Client: The target is a DUF3127 domain-containing protein: MDLVLNCKVKKVGQLQTGTSKAGNPWQKRNLLVEEIGSMYAKEVYFYVMGNLCDLQLKEGDTITAHLEIRAREYQGKYYNEVGCFKIDMPQLAQAPAPAPSPAPAQPERRDDLPF

The starting nanobody, numbered sequentially along its chain, is: QVQLQESGGGLVQPGGSLRLSCSASGSRLILIGMGWYRQALGKQRELVANIYSTGTTKYIDSVKGRFTISRDNAKNMVYLQMNSLKPEDTAVYFCNARFGRLFDPDDPASYWGQGTQVTVSS

Predicted structure:
């Protein structure tokens, strides 16, 4: 199922970095967005990984986010994990040059659950 | 499906320059890193340069100072600028892209281009 959300960026989280068990560097960024076109605007919180972390999103940007959701179990309770694998931006938006590599940040871990 | 498209090889004189390009795409997959490997006649494929989605780069010693890897993560592109080329740089150069799954990026899969010939001869 494709979960597609037209939204406005409200907050851009700090870049999180680390090294996978296989030794591959990874990066992650949390985003808070607000649904566009709803009388009862909903906020949605999800993360991006890999190359999507470098899109230089700013508060107020309009994007189309392609989301996936899966259940996670922790200590006998279930939580939804929401991730984004593709972001579409307006083609007429100016795209700045890619940012330099950020300073190291603390990795985000699953034990941030249960919420 | 993962798709790789690379270009930029050719014949050049010693001391010359070439720029290799590679694009990578994969539906519902996360690009973890890209790089270039090379295989000279009669030798095993060897790493030349890697760039990770974090921007971290790695080079083999024989190309440091002469080759520069760079990226455009918004377009899933990687470039290898090859300066001060030497005959020992002659090889088939392969683009490598590593993709992981959104919720489980710890076991990325490698994908390879068809290779582009770089020949440095006087």
């Amino acid at each position: 199922m494709d979960l597609v959300l037209n939204c406005k960026v409200k907050k851009v989280g700090q870049l999180q970095t680390g090294t996978s068990k296989a030794g591959n560097p990874w990066q992650k960024r949390n985003l808070l967005v607000e649904e566009i076109g709803s009388m009862y605007a909903k906020e949605v919180y999800f993360y991006v990984m890999g190359n999507l972390c470098d899109l230089q999103l700013k508060e107020g940007d309009t994007i189309t986010a392609h989301l996936e959701i899966r259940a996670r179990e922790y200590q006998g309770k279930y939580y939804n994990e929401v991730g984004c694998f593709k972001i579409d931006m307006p083609q007429l938006a100016q795209a700045p040059a890619p940012a330099p590599s950020p300073a190291p940040a603390q990795p985000e871990r699953r034990d941030d659950l249960p919420f | 499906q993962v798709q790789l498209q690379e270009s930029g090889g050719g014949l050049v004189q010693p001391g010359g320059s070439l720029r290799l390009s590679c694009s990578a795409s994969g539906s519902r997959l996360i690009l973890i890193g890209m790089g270039w490997y090379r295989q000279a006649l009669g030798k095993q494929r060897e790493l030349v340069a890697n760039i990770y989605s974090t921007g971290t780069t790695k080079y083999i010693d024989s190309v440091k100072g002469r080759f520069t890897i760079s990226r455009d993560n918004a377009k899933n592109m990687v470039y290898l600028q090859m300066n001060s080329l030497k005959p020992e740089d002659t090889a088939v150069y392969f683009c490598n892209a590593r993709f992981g799954r959104l919720f489980d990026p710890d076991d990325p899969a490698s994908y390879w281009g068809q290779g582009t010939q770089v020949t440095v001869s006087s």

Consultant: All structures and binding effects here are computed, not measured, and may be mistaken.

Client: What does L102→D + F103→R + D106→L do to the nanobody's CDR3?

Consultant: It ranks lower, and the complex cannot be modelled reliably. Originally L102 rests against target G83 and C84, F103 lies across a patch including target Y47, I69 and R70, and D106 touches target S20. Replacing two hydrophobic side chains with charges may spoil that packing.

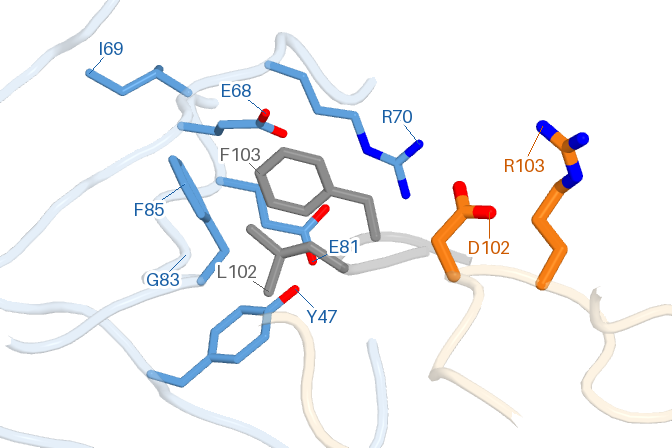
F103→R and L102→D overlaid on the earlier pose near target Y47, R70 and G83, with old side chains gray, new ones orange and target residues blue. In every panel, a dashed line is a polar contact in that particular model; a bond that most other predictions lack is treated as absent in the text.

Client: And I32→V + S53→T?

Consultant: Predicted binding is stronger, making this the incumbent. In CDR2, T53 keeps serine's backbone hydrogen bond to target Q27 and contact with G50, and also reaches N51, perhaps through its extra methyl. V32 in CDR1 stays peripheral, while binder Y52 gains contact with target N24.

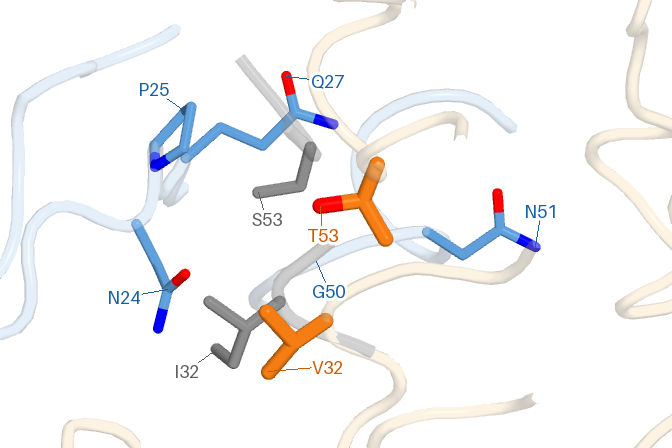
S53→T and I32→V beside target N24, Q27, G50 and N51.

Client: What about L29→F + F103→L?

Consultant: It ranks far lower, with no dependable docking. L29 only grazes target F85, whereas F103 covers a broad patch. Leucine may be too small to replace that ring, though either swap could be responsible.

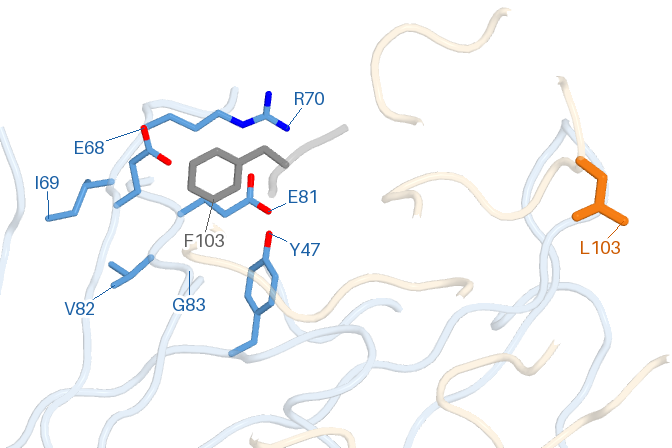
F103→L overlaid on the earlier pose near target Y47, I69 and R70.

Client: How does R28→W + I30→W + F103→T fare?

Consultant: The calculation strongly disfavors it and finds no convincing pose. It removes R28's salt bridges to target D2 and E68, sacrifices F103's ring, and puts a bulky indole where I30 fits against target M49 and F85.

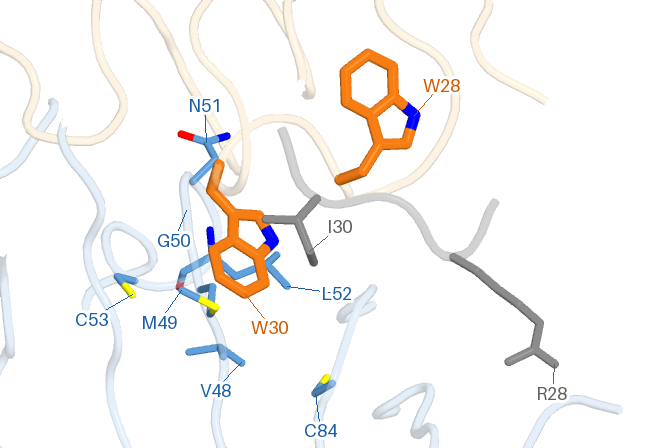
I30→W and R28→W overlaid on the earlier pose near target M49, G50 and N51.

Client: Suppose we take R28→G + R98→K + P105→I?

Consultant: That is predicted to boost binding and becomes the incumbent. I105 sits against target M49, which proline merely brushed; position 98 makes no lasting contact either way. The nanobody shifts, and its L31 gains backbone hydrogen bonding with target N51. The salt bridges of R28 and framework R71 disappear, so they seem dispensable.

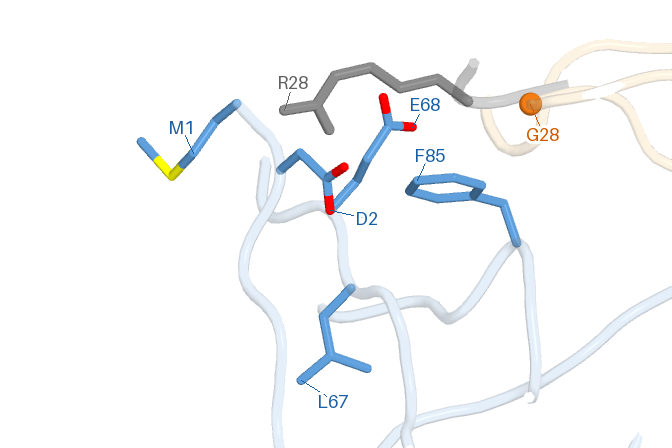
R28→G near target D2, E68 and F85.

Client: What happens with L29→W + I30→H + T53→K?

Consultant: It ranks much lower and has no trustworthy pose. Histidine brings polarity to I30's hydrophobic contact with target M49 and F85, and lysine may crowd T53's place beside target G50 and N51. Both explanations are tentative.

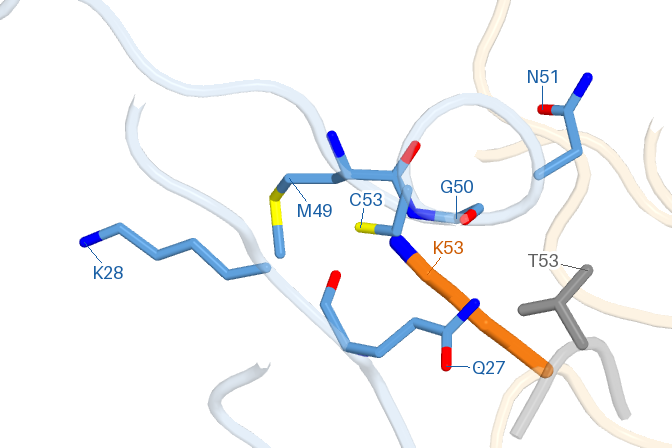
T53→K overlaid on the earlier pose near target Q27, G50 and N51.

Client: And V32→L + G100→F + A109→E?

Consultant: Predicted binding is much stronger, so this is the new incumbent. None of the old residues holds a steady contact. Now L32 reaches target N24 and F100 meets target M49, whose flexible, nonpolar side chain suits an aromatic partner; E109 remains unengaged. As the pose shifts, I105 settles against target N24 and W26, with a backbone hydrogen bond to N24. The added packing plausibly outweighs hydrogen bonds lost at binder L31 and Y52.

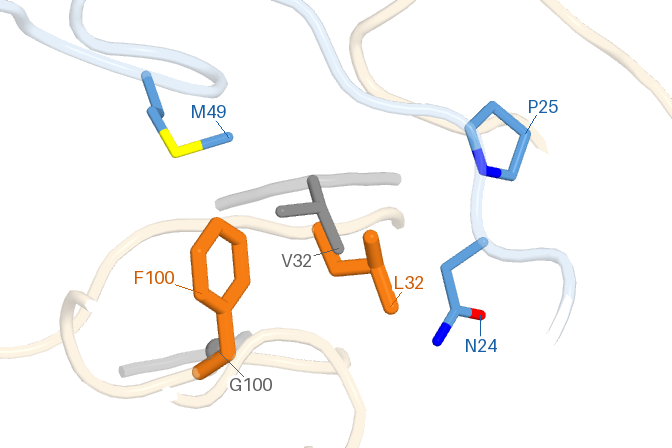
V32→L and G100→F beside target N24, P25 and M49.

Client: Where does S27→Y + Y52→F + D106→L land?

Consultant: Far below the incumbent in rank. D106 hydrogen-bonds to target S20 and N24 and the backbone of K21 and A22; leucine cannot, and simply leans on K21. Binder I105 also loses target N24. F52 retains target P25, and Y27's new hydrogen bond to target D2 apparently cannot compensate.

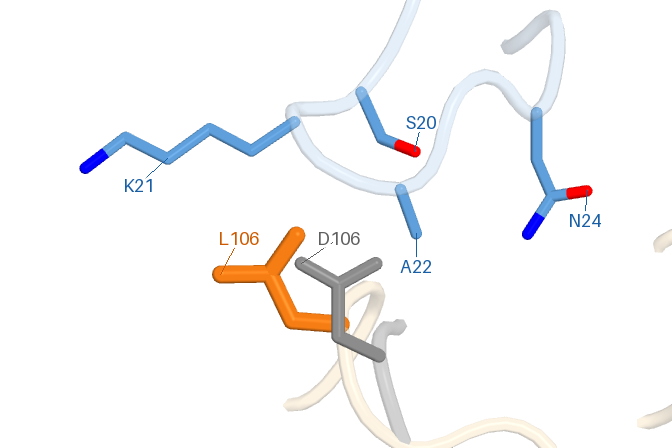
D106→L beside target S20, K21, A22 and N24.

Client: What about L32→I + L102→F + D106→V?

Consultant: It is heavily disfavored, with no reliable placement. Valine cannot supply D106's side-chain hydrogen bonds, phenylalanine may crowd L102's site among target Y47, E68, G83 and F85, and isoleucine may fit target N24 less well.

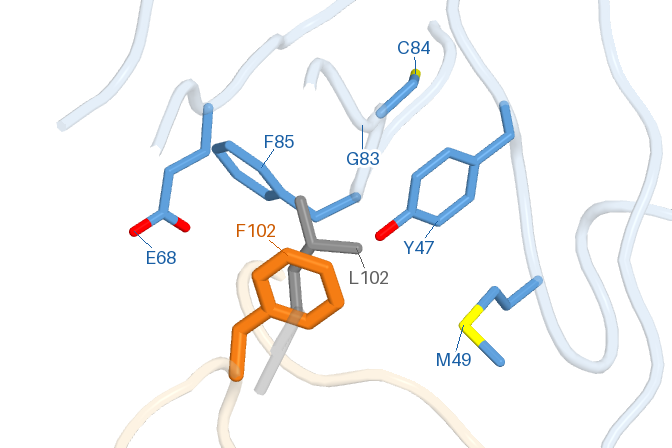
L102→F overlaid on the earlier pose near target Y47, E68, G83 and F85.

Client: How about G28→A + I30→L + I105→S?

Consultant: These swaps are predicted to diminish binding greatly. A28 gains contact with target F85, but L30 trades target M49 for L52. Small, polar S105 loses isoleucine's hold on target N24 and W26, and neighboring D106 loses its hydrogen bond to N24, suggesting that these CDR3 residues work together.

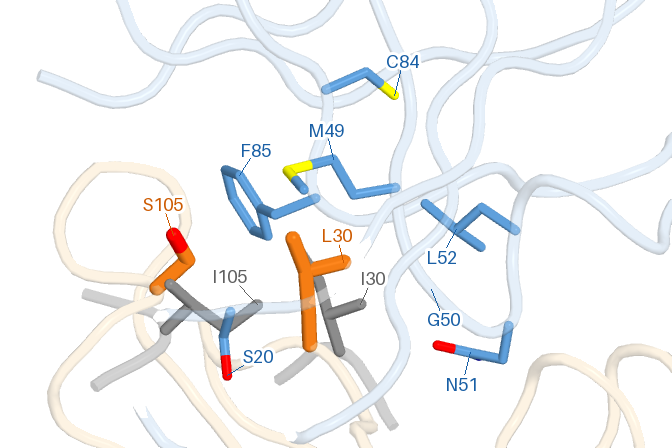
I30→L and I105→S near target S20, M49, L52 and F85.

Client: And S27→G + L29→N + T54→W?

Consultant: The design ranks far lower. Positions 27 and 29 give up only faint contacts. T54 nestles against target P25, W26 and Q27, while the larger tryptophan misses W26. The pose moves, and framework N73 and N76 lose target N51, possibly the greater cost.

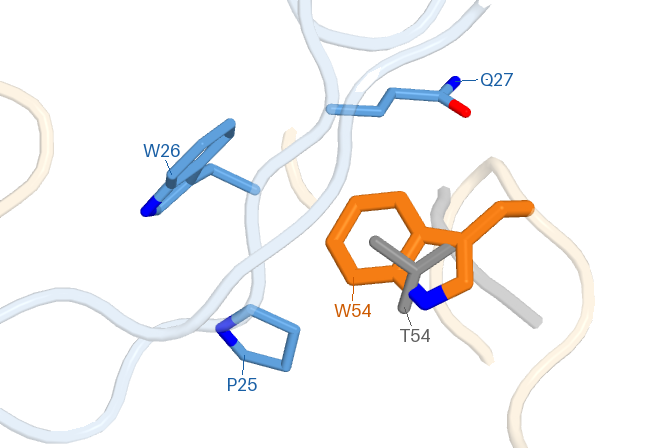
T54→W beside target P25, W26 and Q27.

Client: What does I30→V + L102→V give?

Consultant: Predicted binding is essentially unchanged, and the incumbent stays. V30 still touches target M49 and F85. V102 keeps only target G83, which binder F103 now contacts too. Smaller aliphatic side chains seem tolerable here.

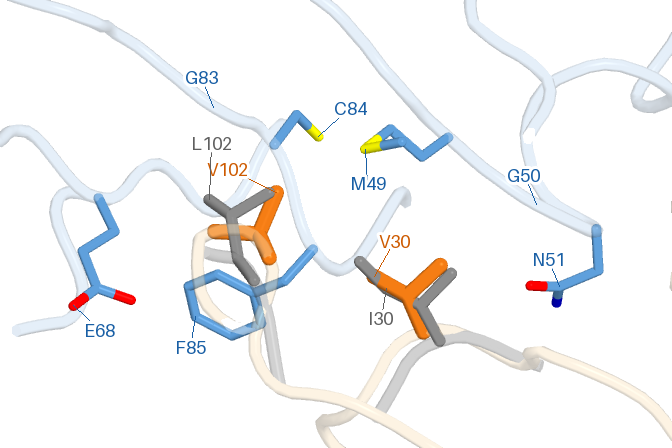
L102→V and I30→V near target M49, G83 and F85.

Client: And I30→V + L31→W + T54→V?

Consultant: It ranks much lower, although all three positions keep their partners, including target N51 for W31. The local contacts don't explain the drop, but the pose shifts and binder I105 and D106 lose interactions with target N24.

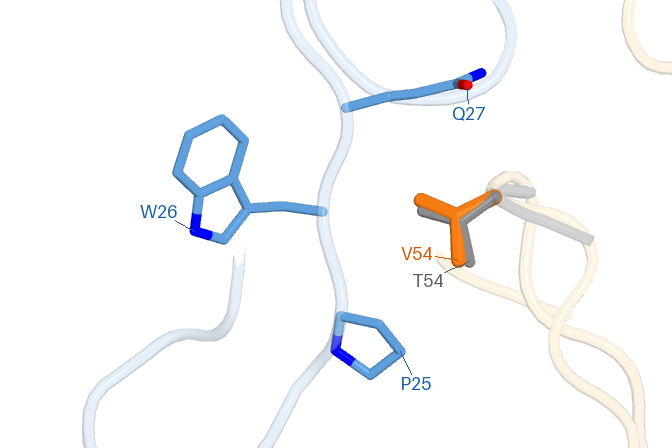
T54→V beside target P25, W26 and Q27.

Client: How does S27→R + T56→S + F103→V compare?

Consultant: Predicted binding is far weaker. Positions 27 and 56 remain marginal. F103 spans target E68, I69, R70 and E81, while valine reaches only R70. A broad ring can cover the nonpolar stretches of those long side chains, so its loss is the likeliest cause.

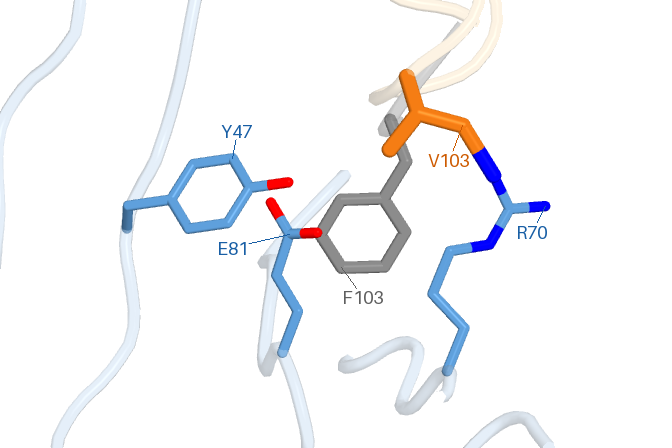
F103→V near target Y47, R70 and E81, with the old binder overlaid on the new pose.

Client: What about G28→R + L32→N + L102→V?

Consultant: The calculation strongly disfavors it, even though R28 restores the salt bridges to target D2 and E68. N32 exchanges leucine's contact with target N24 for a hydrogen bond to the P25 backbone, and V102 loses target Y47. The pose shifts, costing I105 its hydrogen bond to target N24. New polar contacts may not repay that disruption.

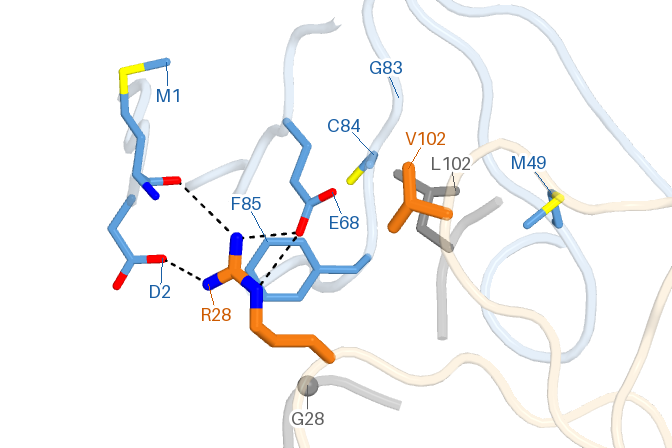
L102→V and G28→R near target D2, E68, G83 and F85.

Client: Suppose it's G28→A + I30→V + L32→W?

Consultant: That ranks far lower. A28 meets target F85, V30 keeps its partners, and W32 touches target N24 while hydrogen-bonding to the P25 backbone. Yet binder I105 comes away from N24, so the indole may displace CDR3.

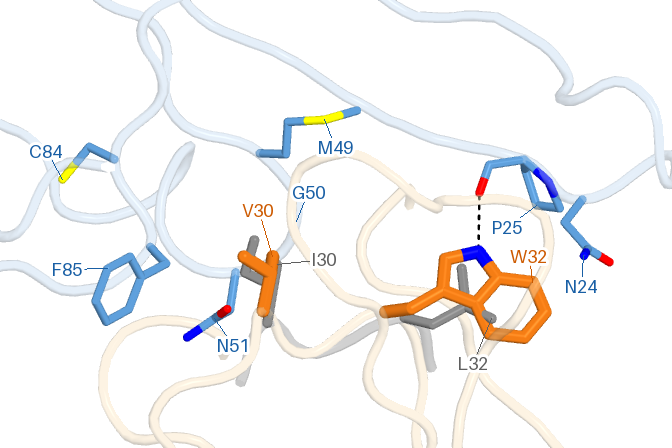
I30→V and L32→W near target N24, P25, M49 and F85.

Client: And G28→N + L31→W + T53→A?

Consultant: It is predicted to diminish binding sharply. A53 loses threonine's contact with target N51 but gains a backbone hydrogen bond to Q27. W31 holds onto target N51, and N28 meets target F85. The pose changes, but these contacts leave so large a drop unexplained.

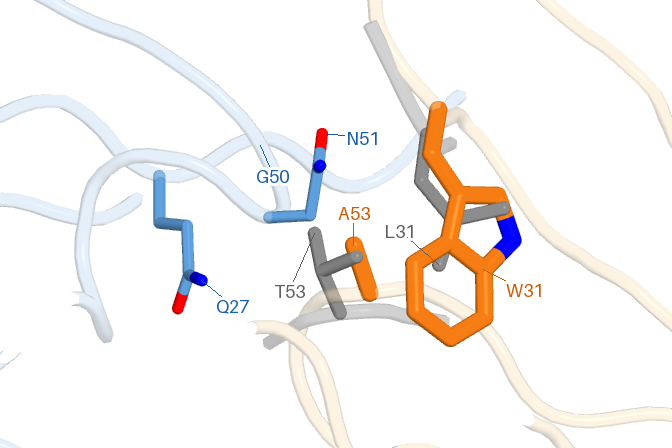
T53→A and L31→W beside target Q27, G50 and N51.

Client: What comes of I30→V + L31→I + L32→Y?

Consultant: A much lower rank. I31 loses leucine's backbone hydrogen bond and close contact with target N51, V30 loses target F85, and Y32 keeps target N24. Although binder F103 gains contacts, T54 lifts off target P25, W26 and Q27, suggesting that CDR1 changes can unseat CDR2.

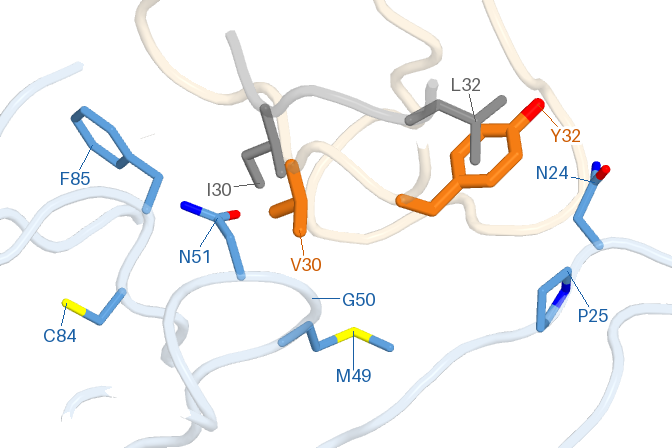
I30→V and L32→Y near target N24, M49 and F85.

Client: And L31→A + L32→Y + T53→S?

Consultant: It is strongly disfavored, without a credible pose. L31 and T53 both lean on target N51, so shortening them together may weaken that contact, while tyrosine adds bulk beside target N24.

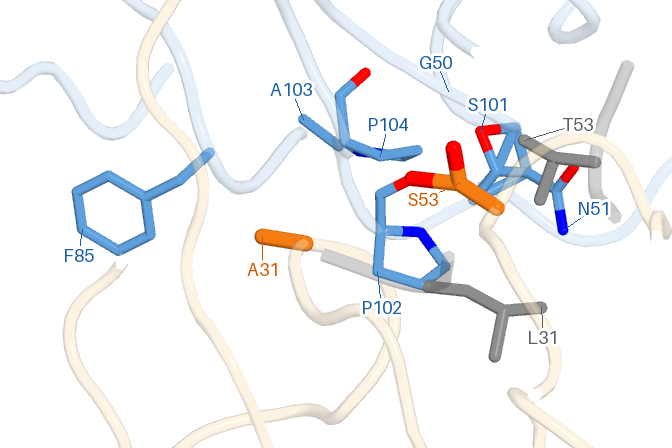
T53→S and L31→A overlaid on the earlier pose near target G50, N51 and F85.

Client: Which design is best overall?

Consultant: The incumbent carrying R28→G + I32→L + S53→T + R98→K + G100→F + P105→I + A109→E. It ranks far higher than the start, with a confidently modelled interface: QVQLQESGGGLVQPGGSLRLSCSASGSGLILLGMGWYRQALGKQRELVANIYTTGTTKYIDSVKGRFTISRDNAKNMVYLQMNSLKPEDTAVYFCNAKFFRLFDIDDPESYWGQGTQVTVSS

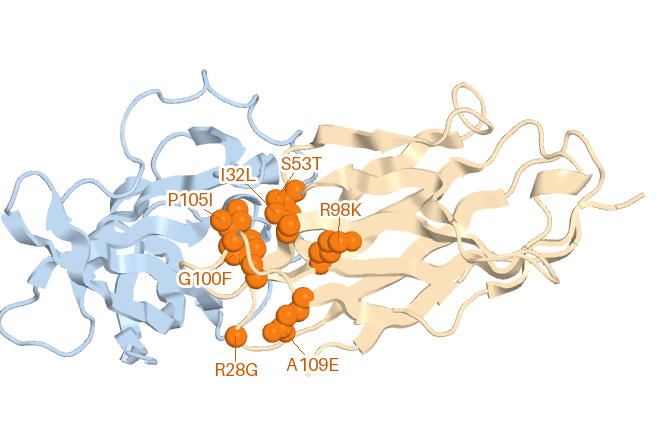
The whole final complex, target pale blue and binder pale orange, with side chains that differ from the start as orange spheres.

Client: So what does this target want from a binder?

Consultant: The predictions favor hydrophobic packing supported by hydrogen bonds, though grouped swaps make individual preferences uncertain. In CDR3, they favor F103's ring across target E68 to R70, F100 against target M49, and leucine or valine at 102. I105 and L32 gather around target N24, while D106's carboxylate secures the target's S20 to N24 turn.

Elsewhere they favor isoleucine or valine at 30 against target M49 and F85, with L31, T53 and framework N73 and N76 around target N51. Y52 and compact T54 cover target P25 to Q27.

They argue against shrinking F103, making 106 hydrophobic, placing large aromatics at 30 to 32 or 54, and pursuing salt bridges at 28 at the expense of the overall fit.